User: An aspartate on bacterial 8-oxo-dGTP diphosphatase has a heavy-chain loop of my antibody Fv gathered around it in the model. The enzyme is my target.

Target: MRKDAMKTVAAAILVENGRVLIARRRSTDQLAGKWEFPGGTLEEGEKPEDCLRREMKEEFDIDVSVGDCLGESIYPYPHGAVRLLAYATRWRKGQLNMKAHDAYRWVSPQHLDRYDLAPADIPLARKVMNQGG

Starting Fv: VH: EVQLVESGAEVKKPGSSVKVSCKASGYTSTFPPIHWVRQAPGQGLEWMGGINATTGKTYYAQKFQGRVTITADESTSTAYMELSSLRSEDTAVYYCARLHLLGGGGKDVWGQGTTVTVSS VL: QSALTQPASVSGSLGQSVTISCTGTSSDIGGGNYVSWYQQHPGKAPNLMIYESTRASGVSNRFSGSKSGNTASLTISGLQAEDEADYYCSSNARNGRVVFGGGTKLTVL

Here is the predicted structure of the unmutated complex.
């Protein structure tokens, strides 16, 4: 049983046509059935922006550009604390092809609070809702 | 695994109100969003509204706006649906459900249903 | 919000296939709306069978779902007596609202 240090996770706030992308975690994950902004854990020495470009390619087969950090959320999950860093993200190339999640949706920001979001994602969703995107 | 257990059957007079409870258990994280769906005898399923207690959002189908109040108490893991100004057309089985799209990983959980009978 | 249209009843013989249709508008079925299929036996709560083309956990591969334009379809192959039930489609909109179809009674001959 290894004690995990706090993980740093990058999340994409990817907006197209006034809607933001959320994806639902697979049923076999620790947070199965929860919706999240897509992204992933930073690798050793990896910048958040590079993590997001890598993860969006891996998870959805798309190339993205990454802009400003929009905020962070820290949540003490039972399996280890997570520091979630949200970045403005734009879709550049590719056709969205879901590889790691079991569902995705393009959601108007004002509707984000209808979804069963992962706890770490809730504060970021509120920022997206309050800033209009 | 998540389970939803509803309160017992009710017989009500026209003009009164009914409040059905829905207790959730077995969830491993936050209290899930709960929806209410009713089914009148011999008829289909009708969505009434829902609540996401974790985000604080409650929403209602237009048909029931003004007559239904949906609440939740996270400390007791219980959601409630109250329907007022009852009439005979409100006789139905009332289900609570955690619906797959808004949570649940592609799996629904439904309560056993609460029969509400409205008669004089 | 528009109602989803299903046939009132369908029938099929043991071992054969049936298809149940569910038609709505682009705001009900098209776009990014997810369509789900429920099976309901008498006196029981609905049971989720399919969402989009994905079978819910534990559902036989005899059940499959598809969508084309504003019509979703549930196909049940290798009909068994236990498949006799009411079937409902539903549309789950991006805004969290839900619409159910009128239901289809499946009779297994």
């Amino acid at each position: 049983m290894r004690k995990d240090a706090m993980k740093t996770v990058a999340a994409a706030i990817l907006v197209e046509n006034g809607r933001v992308l959320i994806a639902r975690r697979r049923s076999t994950d620790q947070l199965a059935g929860k919706w999240e902004f897509p992204g992933g854990t930073l690798e050793e020495g990896e910048k958040p922006e590079d993590c997001l470009r890598r993860e969006m390619k891996e998870e959805f087969d798309i190339d993205v550009s990454v802009g400003d950090c929009l905020g962070e959320s820290i949540y003490p999950y039972p399996h280890g604390a997570v520091r979630l860093l949200a970045y403005a993200t734009r879709w550049r190339k590719g056709q969205l092809n879901m590889k790691a999640h079991d569902a995705y949706r393009w959601v108007s920001p004002q509707h984000l609070d209808r979804y069963d979001l992962a706890p770490a994602d809730i504060p970021l969703a509120r920022k997206v809702m309050n800033q209009g995107g | 695994e998540v389970q939803l257990v509803e309160s017992g059957a009710e017989v009500k007079k026209p003009g009164s109100s009914v409040k059905v409870s829905c207790k959730a258990s077995g969830y491993t994280s936050t209290f899930p969003p709960i929806h209410w769906v009713r089914q009148a005898p011999g008829q289909g399923l009708e969505w009434m509204g829902g609540i996401n207690a974790t985000t604080g959002k409650t929403y209602y189908a237009q048909k029931f706006q003004g007559r239904v109040t949906i609440t939740a108490d996270e400390s007791t893991s219980t959601a409630y649906m109250e329907l007022s100004s009852l009439r005979s057309e409100d006789t139905a089985v009332y289900y609570c459900a955690r619906l797959h799209l808004l949570g649940g990983g592609g799996k629904d959980v439904w309560g056993q249903g609460t029969t509400v009978t409205v008669s004089s | 919000q528009s109602a989803l249209t299903q046939p009132a009843s369908v029938s099929g013989s043991l071992g054969q296939s049936v298809t149940i249709s569910c038609t709505g508008t682009s705001s009900d079925i098209g776009g990014g709306n997810y369509v789900s299929w429920y099976q309901q036996h008498p006196g029981k709560a609905p049971n989720l069978m399919i969402y989009e083309s994905t079978r819910a956990s534990g559902v036989s591969n005899r059940f499959s779902g598809s969508k084309s334009g504003n019509t979703a379809s549930l196909t049940i192959s290798g009909l068994q007596a236990e498949d006799e039930a009411d079937y409902y489609c539903s549309s789950n909109a991006r805004n969290g609202r839900v619409v159910f179809g009128g239901g289809t009674k499946l009779t297994v001959l």

Model: That is Asp113. Every structure and outcome here is predicted, and nothing rests on measured binding. Binder residues carry HC or LC, for heavy or light chain, and unlabelled residues are the target's. Numbering runs sequentially along each chain.

User: I'm deciding whether to order HC T55F + LC G32Y. Is it predicted to bind better or worse than the start?

Model: HC Thr55, in CDR-H2, rests against Asp113 and hydrogen-bonds to its backbone, while LC Gly32, in CDR-L1, has no lasting contact. Predicted binding is worse. The design has no reliable pose, so contacts cannot explain why. The start remains the running best.

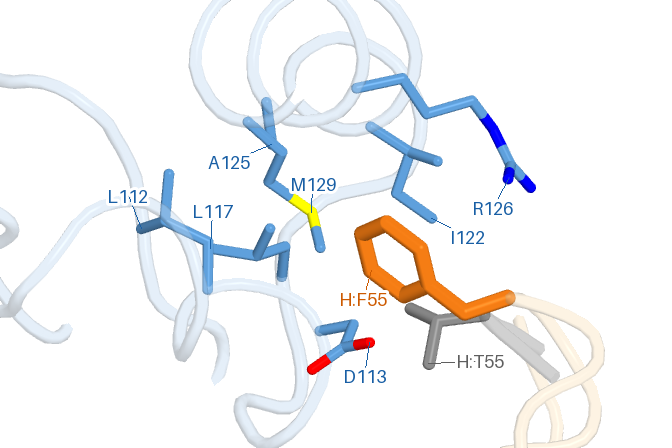
HC T55F, with the old side chain gray, the new one orange and target residues, including Asp113, Ile122 and Met129, blue. In every panel, a dashed line is a polar contact in that particular model; a bond that most other predictions lack is treated as absent in the text.

User: Quick question: does HC H100Y improve predicted binding?

Model: HC His100, in CDR-H3, hydrogen-bonds through its backbone to Arg24. With tyrosine, modelled binding is far worse. Its placement is uncertain, but the larger ring may keep the loop from seating.

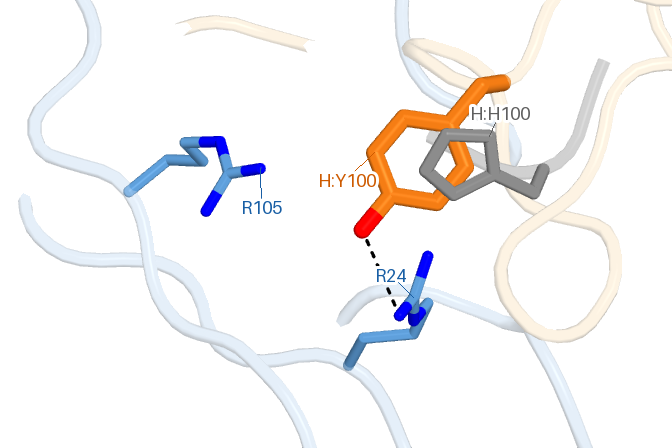
HC H100Y with target Arg24 and Arg105.

User: How does HC N52Y stack up against the running best?

Model: HC Asn52, in CDR-H2, hydrogen-bonds to the backbone of Asp113 and Tyr115. The design is predicted to fall far behind. No clear pose emerges; tyrosine probably cannot fit where a compact amide meets the target's main chain.

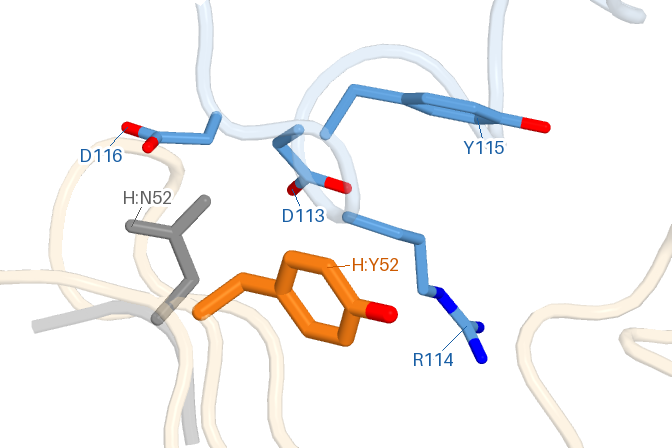
HC N52Y laid onto the earlier pose, with target Asp113 through Asp116.

User: If I order HC T55F + LC R97A, is it expected to bind better or worse?

Model: This again replaces the threonine against Asp113, along with LC Arg97 in CDR-L3, which has no consistent partner. Predicted binding improves greatly, making this the running best.

HC Phe55 lies against Asp113, Leu117, Ile122, Ala125, Arg126 and Met129, and its backbone bonds to Arg126. LC Ala97 grazes Arg114, and HC Lys57 loses its like-charge approach to that arginine. The ring plausibly fills a largely hydrophobic patch, while removing a positive charge may ease repulsion. Neither mutation appears alone, so neither gets sole credit.

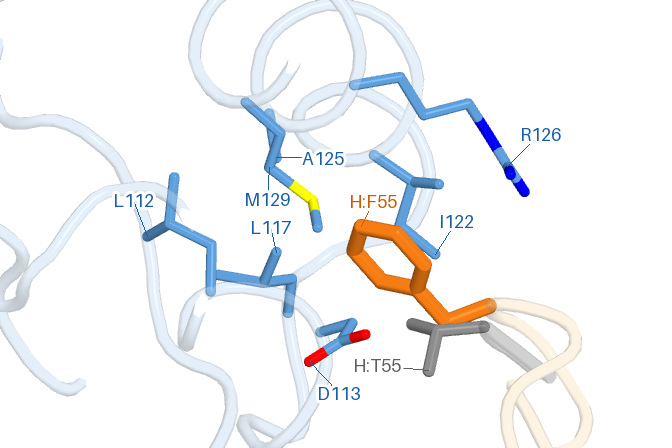
HC T55F with target Leu117, Ile122, Ala125, Arg126 and Met129.

User: Does adding just LC G32Y strengthen modelled binding?

Model: LC Gly32 still holds nothing on the target. With tyrosine, computed binding is worse. The ring reaches Arg19 and Trp106, but HC Thr28 loses its bond to Lys34 and HC Thr54 leaves Ile122. The added contact may shift the heavy chain out of place.

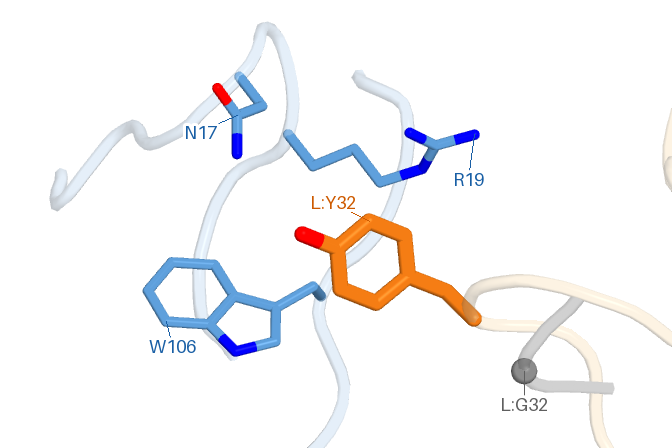
LC G32Y with target Asn17, Arg19 and Trp106.

User: Where does HC F55V + LC Y51Q stand against the running best?

Model: HC Phe55 covers the patch around Ile122, and framework residue LC Tyr51 brushes Arg24. The prediction puts this far behind, without a dependable pose. Valine may be too short to span the patch, though the LC mutation could also contribute.

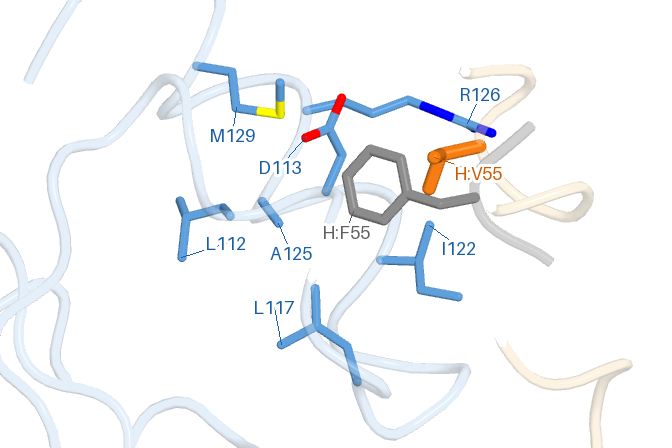
HC F55V with target Leu117, Ile122 and Met129.

User: I'm considering ordering HC T54N. Better or worse?

Model: HC Thr54, in CDR-H2, leans on Ile122. Binding is predicted to improve, and this becomes the running best. HC Asn54 keeps that contact and adds a backbone hydrogen bond to Arg126, while LC Arg94 gains one to the backbone of Trp106. These may outweigh the bonds lost to Lys34 and Asp113.

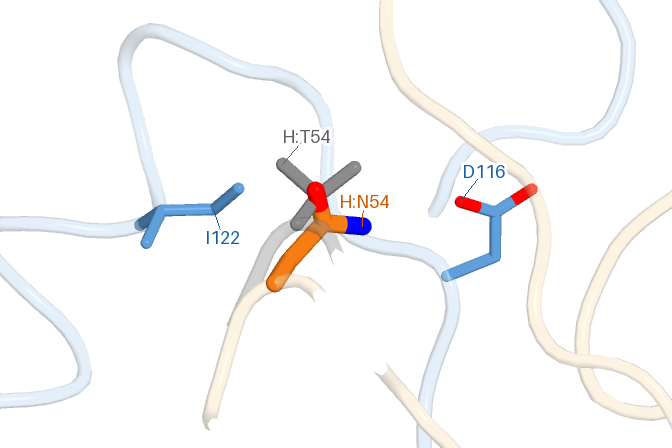
HC T54N with target Asp116 and Ile122.

User: Quick question: does HC S29V + HC H100Y help?

Model: HC Ser29, in CDR-H1, skims Leu31, Lys34 and Pro119, and HC His100 has its backbone bond to Arg24. Expected binding is far worse, and the pose is unresolved. HC H100Y fares similarly alone, so it is the likelier cause.

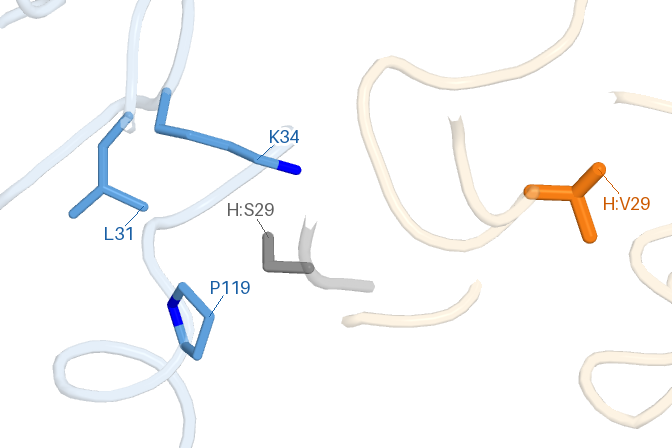
HC S29V laid onto the earlier pose, with target Leu31, Lys34 and Pro119.

User: How does LC G32Y + LC V98Y compare?

Model: Neither LC Gly32 nor LC Val98, in CDR-L3, steadily touches the target. The design trails the running best in predicted binding. LC Tyr32 again meets Arg19 and Trp106, while LC Tyr98 finds no partner. Bonds to Tyr104 and Arg105 disappear, as does HC Thr30's contact with Pro119, again suggesting that the ring at LC 32 costs contacts elsewhere.

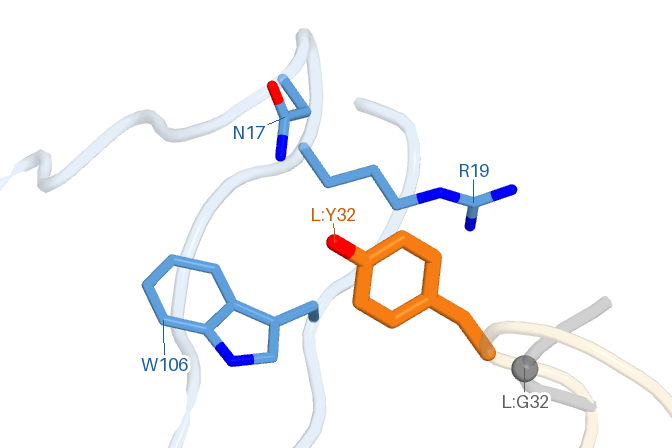
LC G32Y, the old binder laid onto the new pose, with target Arg19 and Trp106.

User: Before I order HC F55Y + LC Y34N, is it better or worse?

Model: HC Phe55 occupies the hydrophobic patch, and LC Tyr34, in CDR-L1, hydrogen-bonds to the backbone of Tyr104. Modelled binding drops sharply, with no trustworthy pose. Burying a hydroxyl in the patch could be costly, as could shortening LC Tyr34.

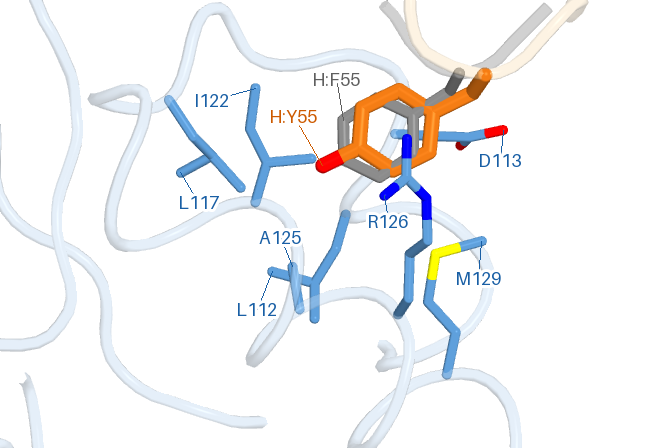
HC F55Y with target Leu112, Leu117, Ile122 and Met129.

User: Does HC P33R + HC N52G raise computed binding?

Model: HC Pro33, in CDR-H1, sits against Asp116, while HC Asn52 bonds to the backbone of Asp113 and Tyr115. The design is predicted to bind far worse, and its placement is unclear. Arginine might seem to suit Asp116, but it may crowd this spot, and glycine removes the bonding amide.

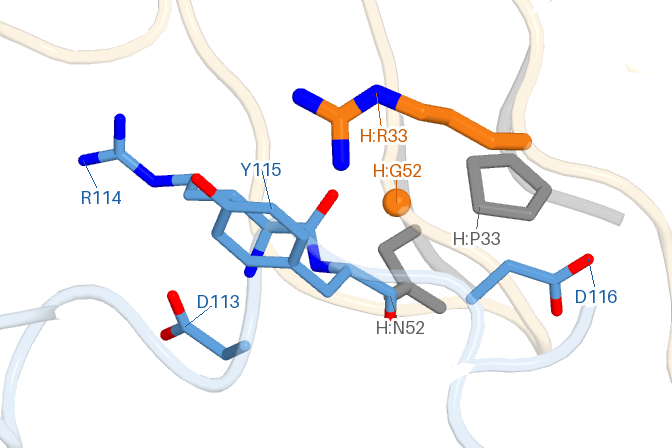
HC P33R + HC N52G laid onto the earlier pose, with target Asp113 through Asp116.

User: How does HC K57T + LC Y34D stack up?

Model: HC Lys57, in CDR-H2, touches Asp113, and LC Tyr34 bonds to Tyr104. Computed binding falls behind the running best. HC Thr57 hydrogen-bonds to Asp113 and LC Asp34 forms a salt bridge with Arg105, but CDR-L3 loses its bonds to Arg105 and Trp106. The new aspartate may draw Arg105 away from that loop.

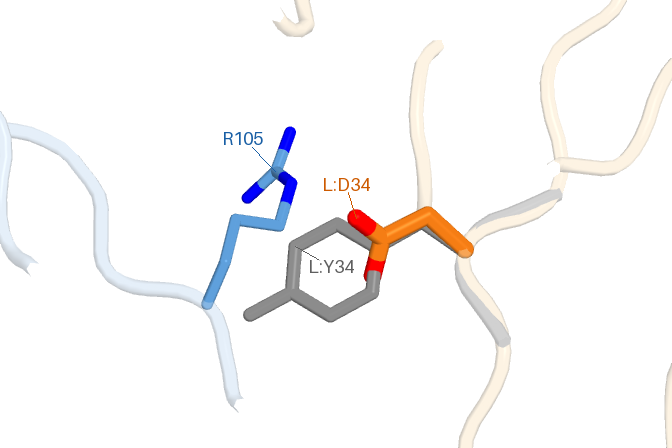
LC Y34D, the old binder laid onto the new pose, with target Arg105.

User: I'm weighing an order for LC N33D + LC G96Q. Better or worse?

Model: LC Asn33, in CDR-L1, lightly touches Arg105, as LC Gly96, in CDR-L3, does Arg114. Predicted binding improves, so both mutations join the running best.

LC Asp33 has no stable contact and LC Gln96 only grazes Arg114, so direct contacts do not explain it. Elsewhere, HC Phe55 gains Leu112 and a backbone bond to Arg126, while contacts with Tyr104 and Tyr115 are lost. Added negative charge may suit this arginine-rich surface.

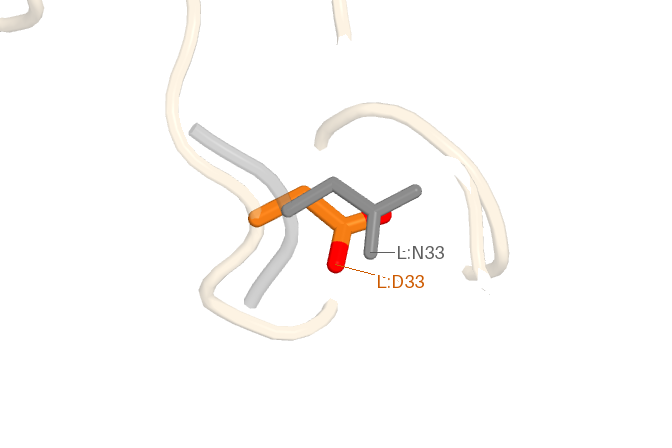
LC N33D, the old binder laid onto the new pose, with no target residue close enough to draw.

User: Quick question: is HC S29G + LC A93T predicted to bind better?

Model: HC Ser29 brushes Leu31, Lys34, Tyr77 and Pro119, and LC Ala93, in CDR-L3, bonds through its backbone to Arg114. Predicted binding stays about the same, so the running best stands. HC Gly29 loses those light touches, and LC Thr93 keeps the bond, which needs no particular side chain. HC Leu102 regains Tyr115 while HC Asn54 loses its contacts, perhaps an even trade.

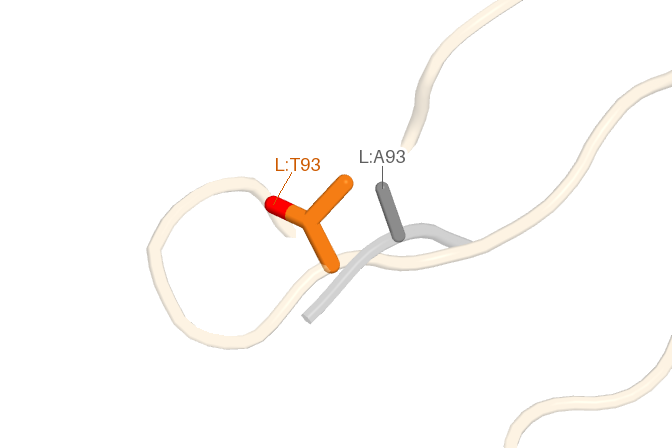
LC A93T, with no target residue near enough to show.

User: Which design is best overall?

Model: The one carrying HC T54N + HC T55F + LC N33D + LC G96Q + LC R97A. It is predicted to bind far better than the start, with a confidently modelled interface.

Its sequence: VH: EVQLVESGAEVKKPGSSVKVSCKASGYTSTFPPIHWVRQAPGQGLEWMGGINANFGKTYYAQKFQGRVTITADESTSTAYMELSSLRSEDTAVYYCARLHLLGGGGKDVWGQGTTVTVSS VL: QSALTQPASVSGSLGQSVTISCTGTSSDIGGGDYVSWYQQHPGKAPNLMIYESTRASGVSNRFSGSKSGNTASLTISGLQAEDEADYYCSSNARNQAVVFGGGTKLTVL

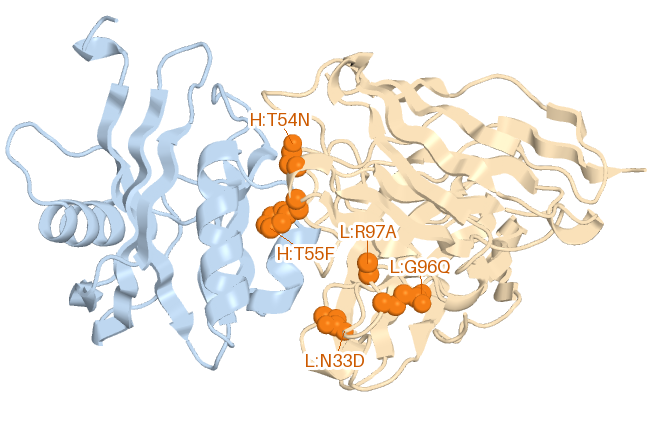
The final complex, with the target pale blue, the binder pale orange and the mutated side chains as orange spheres.

User: What does this target want from a binder?

Model: The predictions favor an interface anchored by CDR-H2: phenylalanine at HC 55 on the patch of Leu112, Leu117, Ile122, Ala125 and Met129, asparagine beside it at HC 54, and a compact amide at HC 52 for the backbone of Asp113 and Tyr115. They favor keeping HC Pro33 against Asp116, HC His100 by Arg24 and LC Tyr34 by Arg105, with the CDR-L3 backbone bonding to Arg114. A less positive light chain also seems preferred, though that evidence comes from paired mutations and LC Y34D belongs to a losing pair.

They disfavor tyrosine at HC 52, HC 100 and LC 32 and, less certainly, valine or tyrosine at HC 55. Even a new ring contact or salt bridge can accompany weaker predicted binding when existing hydrogen bonds are lost.